The starting design was a nanobody modeled against BrxF, a bacterial P-loop-containing protein of the BREX-3 system. All complexes were computed, and the binding outcomes are predictions drawn from them, not measurements.

Target: MGIIIKSNMLAAEKDTYRLLVYCSAPSNIRDNAISINTKLAEKLLPLKPSRRTIRLEKCFNEIIDSIPEKSVIKDIDVLFNPDYKIDVFKMLTVSCKRKKFDLIWSGKLEDNSLVYSEEGLPDYHKYEIDCYDIVCVV

Starting design: EVQLQASGGGLVQAGGSLRLSCAASRSIFNFLMIGWYRQAPGKQRELVASIFLFASPHYPDSVKGRFAISRDNAENTVYLQMNSLKPEDTAVYYCNTRENVTRRFWGQGTQVTVSS

Co-folded model of the target and the binder:
Amino acid sequence: MGIIIKSNMLAAEKDTYRLLVYCSAPSNIRDNAISINTKLAEKLLPLKPSRRTIRLEKCFNEIIDSIPEKSVIKDIDVLFNPDYKIDVFKMLTVSCKRKKFDLIWSGKLEDNSLVYSEEGLPDYHKYEIDCYDIVCVV
Amino acid sequence: EVQLQASGGGLVQAGGSLRLSCAASRSIFNFLMIGWYRQAPGKQRELVASIFLFASPHYPDSVKGRFAISRDNAENTVYLQMNSLKPEDTAVYYCNTRENVTRRFWGQGTQVTVSS
Repeated sequence: MGIIIKSNMLAAEKDTYRLLVYCSAPSNIRDNAISINTKLAEKLLPLKPSRRTIRLEKCFNEIIDSIPEKSVIKDIDVLFNPDYKIDVFKMLTVSCKRKKFDLIWSGKLEDNSLVYSEEGLPDYHKYEIDCYDIVCVV
Repeated sequence: EVQLQASGGGLVQAGGSLRLSCAASRSIFNFLMIGWYRQAPGKQRELVASIFLFASPHYPDSVKGRFAISRDNAENTVYLQMNSLKPEDTAVYYCNTRENVTRRFWGQGTQVTVSS
């Protein structure tokens, strides 16, 4: 079950195996985070469009395998592609249990939900925090 | 910073065609989304075509089958082919691009007028 904590409570939070989602990150964390969009695009571009959805999770996991344990990642917008029809946070939580990473969230946190993009756009998604094994930091 | 210049508007008879162009001041190859919006007098701005990185184009039902968005990454240019134009398509057309979910850029509009 997902929870929301304030940043001043992060050091007291002892459960570090769950996906940590920064809804607001200090500049030193943000500046040192590893951007995913370009790396993922490079792995998907050589594939035929019809294969990109099938290979998406594998491509993402290859990137995670190539970076240090407990890295912070950012810029995951490619995962929200309207053609892929995946549950991004389900994929992220599974991947995080394989090899630990933290995430800087570039979307919004509204009413206990992580919200990507805007209602009416093809890439709009809303993720109820309670449905995922995550810790959101505000 | 990205600057966008839309062009190709004009006056055309119903049933005719126009091709709009939107030139970007730098590479938009890895940008999340490129789209065309329109705004008719007294109405809200509406999305009429979009293409997301590695995705199929998307169109609302009002223009589906008549409009086609495309891009030329080498020229940093986005196109909107508009066929079978109707007087209801009369509007100012704007191109828009999103580098990511939080950063978006708008071009100046180009007027399209479809006479009956």

Numbering runs sequentially along each chain rather than following an antibody scheme. In the binder's CDR2 loop, Phe54 lay against target helix residues Ala41, Leu44, Leu45 and Arg52, while its neighbors followed the target loop from Asn81 to Asp83. In CDR3, Arg98 and Arg104 formed salt bridges with target Asp123 and Glu118, respectively.

## Design 1

The first mutations were Leu32Val, Asn100Thr and Thr102Ser. Leu32 had rested on target Asp77, while Asn100 and Thr102 only grazed target Asp77 and Ser106, respectively. The model suggested much higher affinity, and this design became the baseline. Val32 kept its contact, Thr100 settled against target Asp75 and Asp77, and Ser102 stayed peripheral. Binder Phe52 gained target Phe80 and Asn81. Closer packing may explain the gain, though no mutation was isolated.

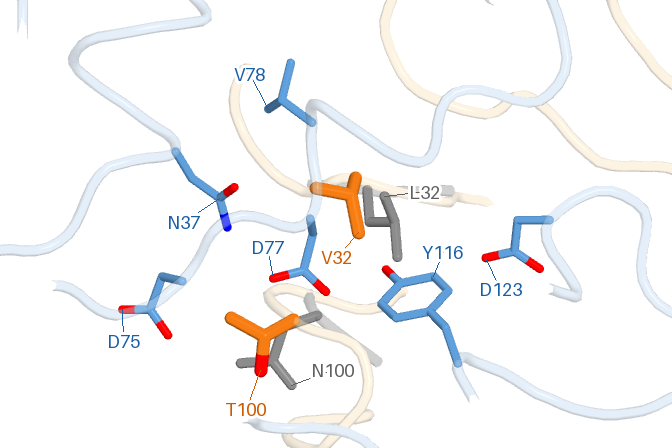
Leu32Val and Asn100Thr, with old side chains gray and new ones orange, near target Asp75 and Asp77 in blue. Only one of the repeated predictions is pictured each time, with dashes for its possible hydrogen bonds; a bond that most other predictions lack is treated as absent in the text.

## Design 2

Phe54Leu, Thr100Asp and Val101Arg replaced residues touching the target's helical patch, Asp75 and Asp77, and the Tyr116 area, respectively. In silico, affinity fell sharply. Leu54 lost target Arg52, and neither Asp100 nor Arg101 held a stable contact. An aspartate probably suited the acidic surroundings poorly.

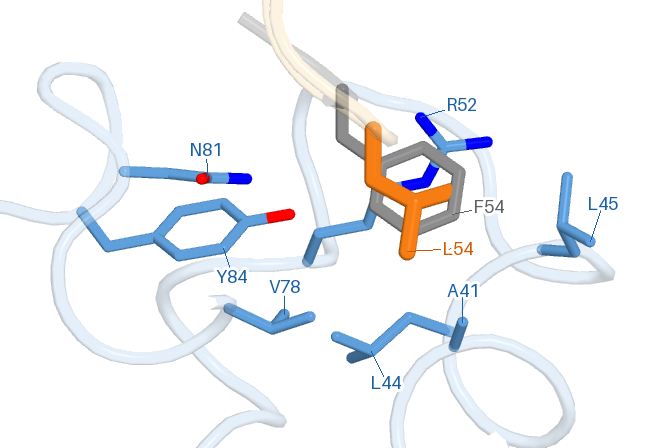
Phe54Leu beside target Ala41, Leu44, Leu45 and Arg52.

## Design 3

Asn30Ser, Phe52Pro and Arg104Lys came together. Asn30 had brushed target Thr38, Phe52 had covered target Phe80 to Pro82 and Asp123, and Arg104 had paired with target Glu118. This variant was predicted to bind far worse. Lys104 kept the salt bridge, but Pro52 reached only target Pro82, making the lost aromatic ring a plausible cause.

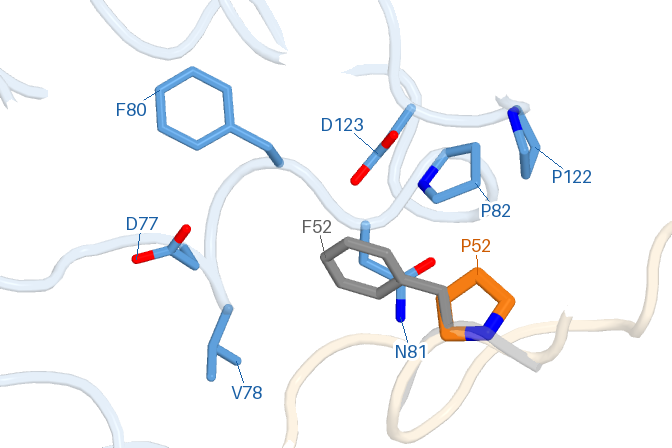
Phe52Pro beside target Phe80, Asn81, Pro82 and Asp123.

## Design 4

Phe54Tyr added a hydroxyl to the ring lying on the target's helical patch. Modeled binding was much looser than the baseline's. Tyr54 retained target Ala41 and Leu45 but lost Leu44 and Arg52, suggesting that this largely nonpolar site could not readily accommodate the polar extension.

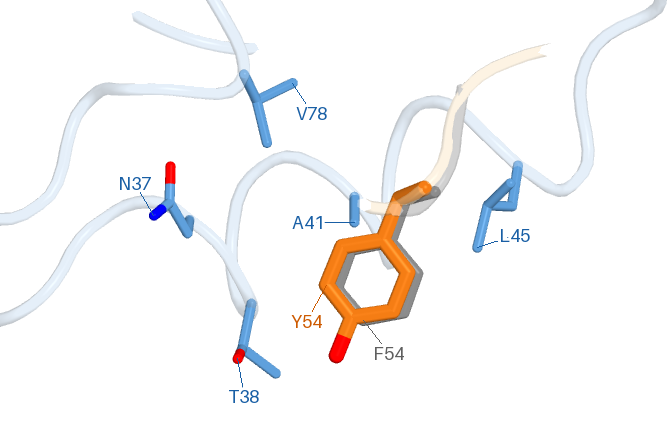
Phe54Tyr near target Ala41 and Leu45, with the old binder overlaid on the new pose.

## Design 5

Phe54Ile, Ser56Arg and Glu99Leu altered that same ring, a serine with a backbone hydrogen bond to target Asp83, and a glutamate skimming target Asn37. The model indicated much lower affinity. Yet Ile54 still reached the whole patch, and Arg56 added a salt bridge to target Asp83. Binder Phe52 left target Phe80 and Asn81, but the contacts offered no clear explanation.

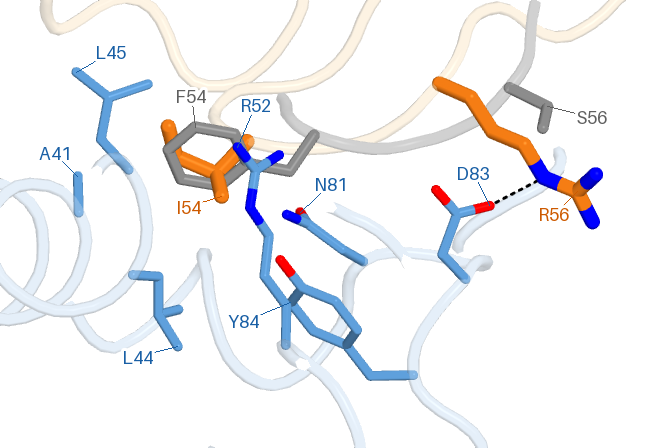
Phe54Ile and Ser56Arg near target Leu45, Arg52 and Asp83.

## Design 6

Val32Ile, Phe52Pro and Arg104Gln changed residues contacting target Asp77, the Asn81 region and Glu118, respectively. Computed affinity decreased. Ile32 kept its contact, Pro52 again touched only target Pro82, and neutral Gln104 lost the salt bridge. Either loss could have contributed.

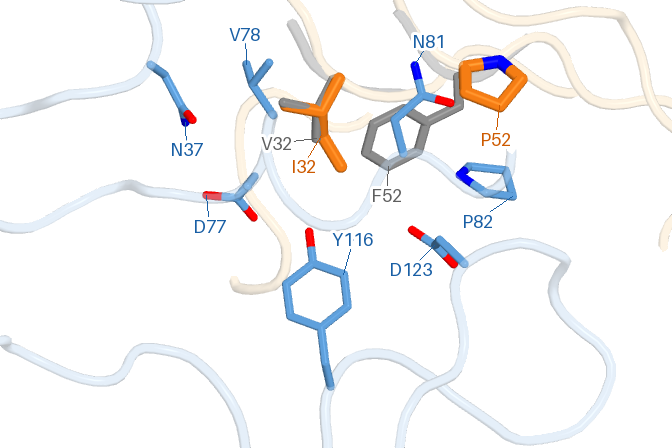
Phe52Pro and Val32Ile near target Asp77, Asn81 and Pro82.

## Design 7

Arg98Lys replaced an arginine that hydrogen-bonded to target Ser117 and paired with Asp123. The variant was expected to bind worse. Lys98 preserved both interactions, although binder Phe52 lost target Phe80 and Asn81. Arginine's broad guanidinium group may have supported the local geometry in a way that charge alone could not.

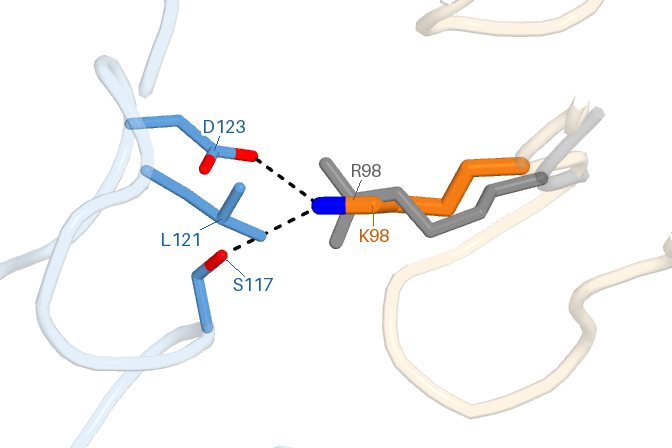
Arg98Lys beside target Ser117, Leu121 and Asp123.

## Design 8

Ala55Asn, Ser56Pro and Arg98Trp changed the partners of target Pro82, of Asp83, and of Ser117 and Asp123, respectively. Predicted binding was far looser. Asn55 hydrogen-bonded to target Asn81 and Asp83, but Pro56, lacking an amide hydrogen, lost the backbone bond. Trp98 traded its polar interactions for packing against target Leu121. These losses probably outweighed the gains.

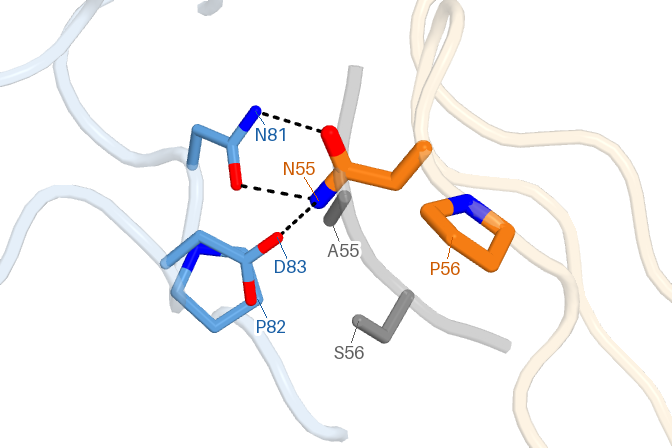
Ala55Asn and Ser56Pro beside target Asn81, Pro82 and Asp83.

## Design 9

Leu53Gly removed the side chain from a residue whose backbone bonded to target Asn81. The model suggested a large drop in affinity. That hydrogen bond disappeared, and neighboring Phe54 lost target Arg52. Glycine's flexibility may have unsettled the loop that positioned both.

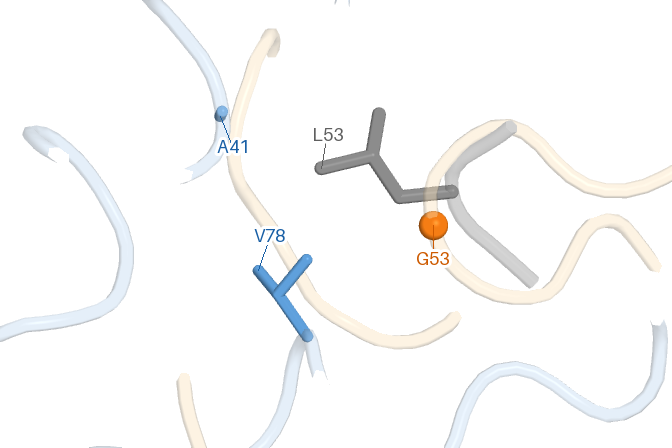
Leu53Gly near target Ala41 and Val78.

## Design 10

Asn30Leu, Phe52Thr and Leu53Phe changed a marginal contact with target Thr38 and two residues engaging the target's Asn81 region. In silico, affinity declined steeply. Leu30 met target Thr38 and Phe53 reached target Ala41 and Val78, but Thr52 made little contact and the backbone bond at position 53 vanished. The added hydrophobic contacts apparently could not compensate.

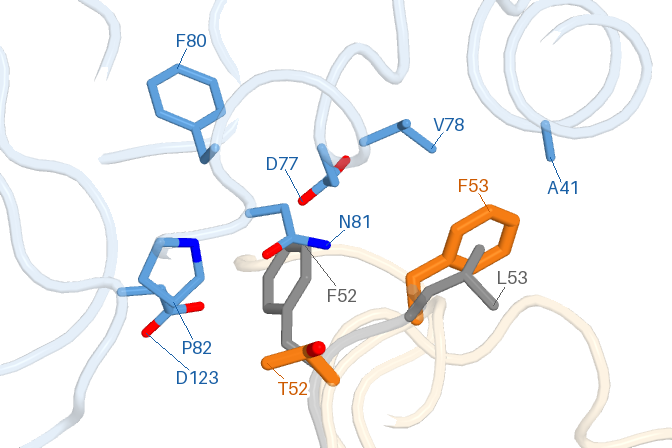
Phe52Thr and Leu53Phe near target Ala41, Val78, Asn81 and Pro82.

## Design 11

Met33Trp enlarged a CDR1 residue resting on target Pro122. The variant was predicted to bind far better and became the baseline. Trp33 spanned target Leu121, Pro122 and Asp123, and binder Arg98 gained a salt bridge to target Glu118. The flat indole probably covered this loop more fully than flexible methionine, consistent with the tendency of aromatic rings to stack against proline.

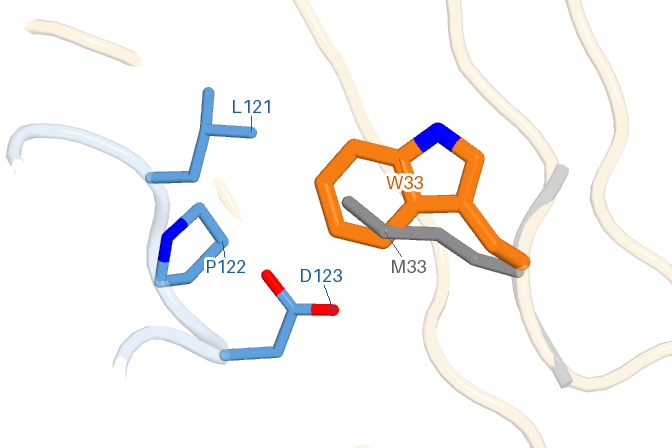
Met33Trp beside target Leu121, Pro122 and Asp123.

## Design 12

Phe29Leu, Ser102Leu and Arg104Lys altered residues that leaned on target Leu45, grazed Ser106 and paired with Glu118, respectively. Modeled binding was looser than the new baseline's. Leu102 packed against target Ser106 and Lys104 kept its bridge, but Leu29 disengaged and binder Arg98 lost target Ser117 and Glu118, which may account for the decline.

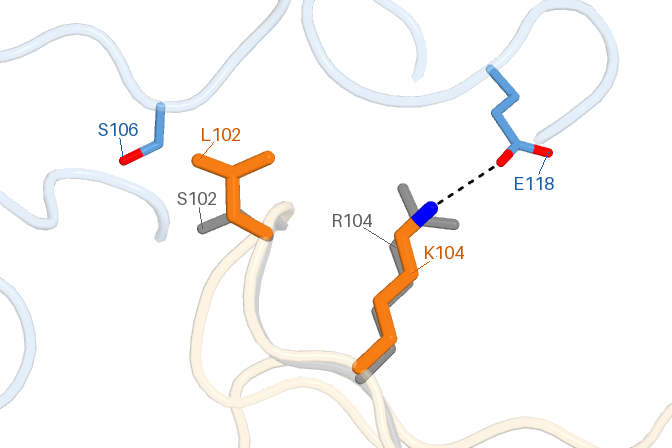
Arg104Lys and Ser102Leu near target Glu118 and Ser106.

## Design 13

Ser56Phe replaced a serine that bonded to target Asp83 through both backbone and side chain. The model left affinity about where it was, and the baseline kept serine. Phe56 retained the backbone bond, suggesting that the hydroxyl was dispensable.

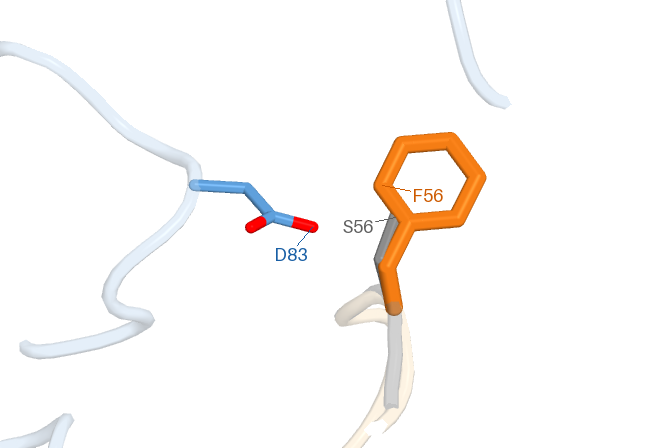
Ser56Phe beside target Asp83.

## Design 14

Ser50Tyr, Phe54Trp and Val101Ile changed residues that skimmed target Pro122, covered the helical patch and lay against the target's Tyr116 area, respectively. Computed affinity was much lower. Tyr50 met target Pro122 and Ile101 preserved valine's contacts, but Trp54 lost target Leu44 and Arg52. As with tyrosine, the larger side chain may have fitted poorly there.

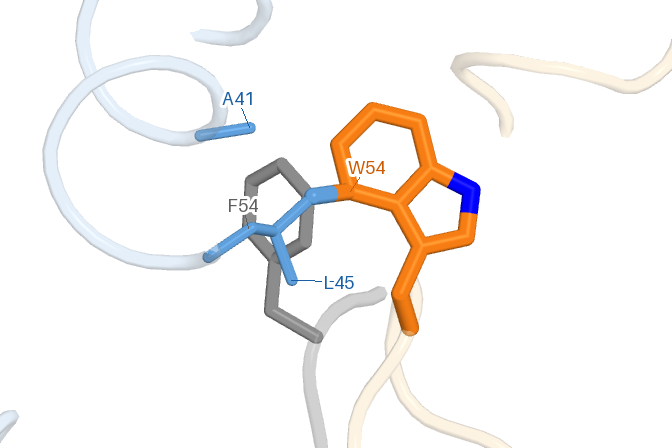
Phe54Trp near target Ala41 and Leu45, with the old binder overlaid on the new pose.

## Design 15

Ser56Gly, Thr100Asp and Arg104Phe replaced the partners of target Asp83, of Asp75 and Asp77, and of Glu118, respectively. This variant was expected to bind far worse. Gly56 kept the backbone bond, but Asp100 placed a negative charge near target Asp75 and Asp77, and Phe104 lost the salt bridge. Both changes probably worked against this acidic surface.

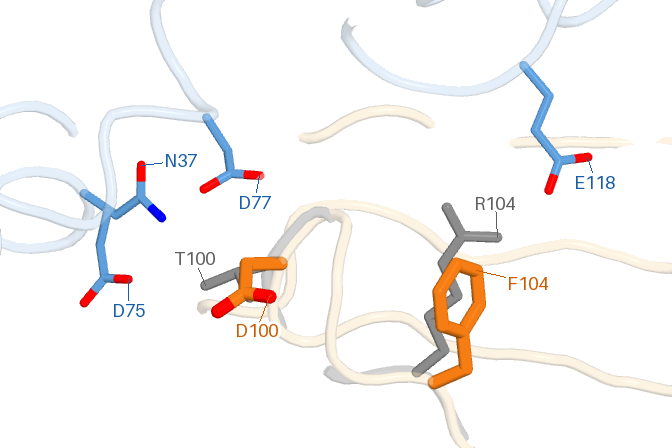
Thr100Asp and Arg104Phe near target Asp75, Asp77 and Glu118.

## Design 16

Phe54Val, Ala55Tyr and Val101Met altered contacts with the target's helical patch, Pro82 and Tyr116 area, respectively. Predicted binding was much looser. Val54 still reached the patch, but Tyr55 shifted to target Leu45, Met101 lost the backbone bond to target Asp77, and binder Trp33 left its target loop. This wider rearrangement may explain the result.

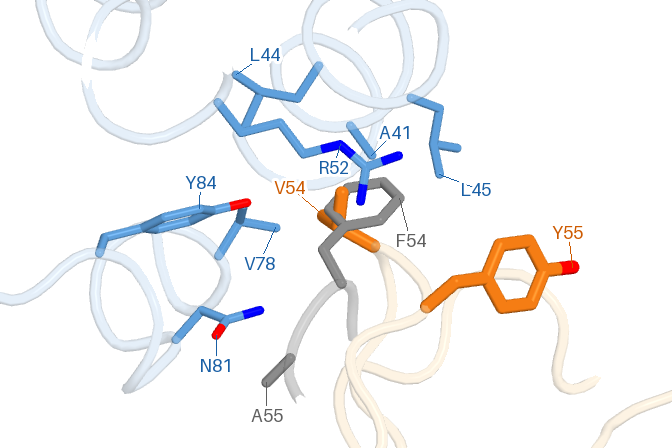
Phe54Val and Ala55Tyr near target Ala41, Leu44, Leu45 and Arg52.

## Design 17

Phe54Gln substituted a polar amide for the ring on the target's helical patch. The model suggested far lower affinity. Gln54 formed hydrogen bonds with target Ala41 and Arg52 but lost Leu44 and Leu45, implying that polar bonds could not replace hydrophobic packing here.

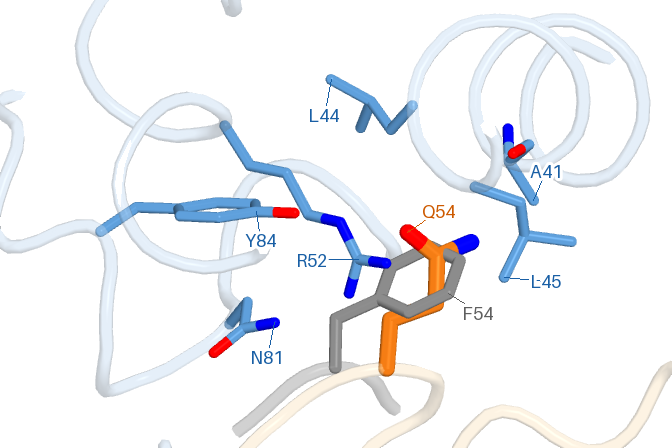
Phe54Gln beside target Ala41, Leu44, Leu45 and Arg52.

## Final design and target preferences

Design 11 was the best overall, carrying Leu32Val, Met33Trp, Asn100Thr and Thr102Ser. It was predicted to bind far better than the starting design, and its interface was modeled with confidence.

Final design: EVQLQASGGGLVQAGGSLRLSCAASRSIFNFVWIGWYRQAPGKQRELVASIFLFASPHYPDSVKGRFAISRDNAENTVYLQMNSLKPEDTAVYYCNTRETVSRRFWGQGTQVTVSS

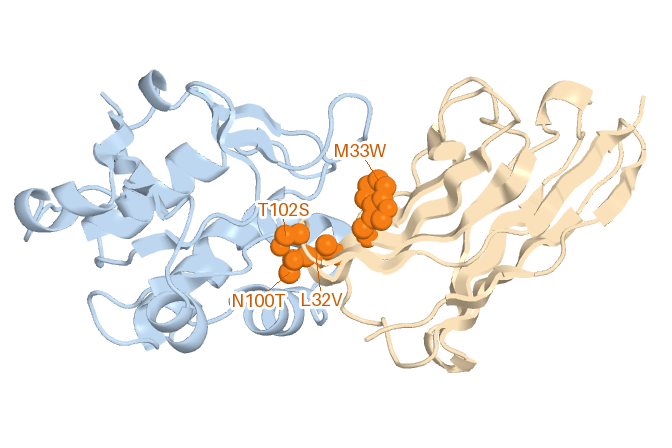
The final complex, with the target pale blue, the binder pale orange and side chains differing from the start as orange spheres.

The predictions favored aromatic side chains at three binder positions: Trp33 over target Leu121 to Asp123, Phe52 along target Phe80 to Pro82, and Phe54 on the helical patch. Every design replacing Phe54 fared much worse, although only tyrosine and glutamine were tested alone.

Against the target's acidic residues, the predictions favored arginine over lysine at binder position 98. Combined mutations also pointed, less firmly, to Arg104, neutral Thr100 and compact, hydrophobic Val101. Backbone hydrogen bonds from binder positions 53, 56 and 101 appeared worth preserving, and position 56 tolerated a bulky side chain. The predictions disfavored glycine at 53 and designs containing proline at 52 or 56 or aspartate at 100.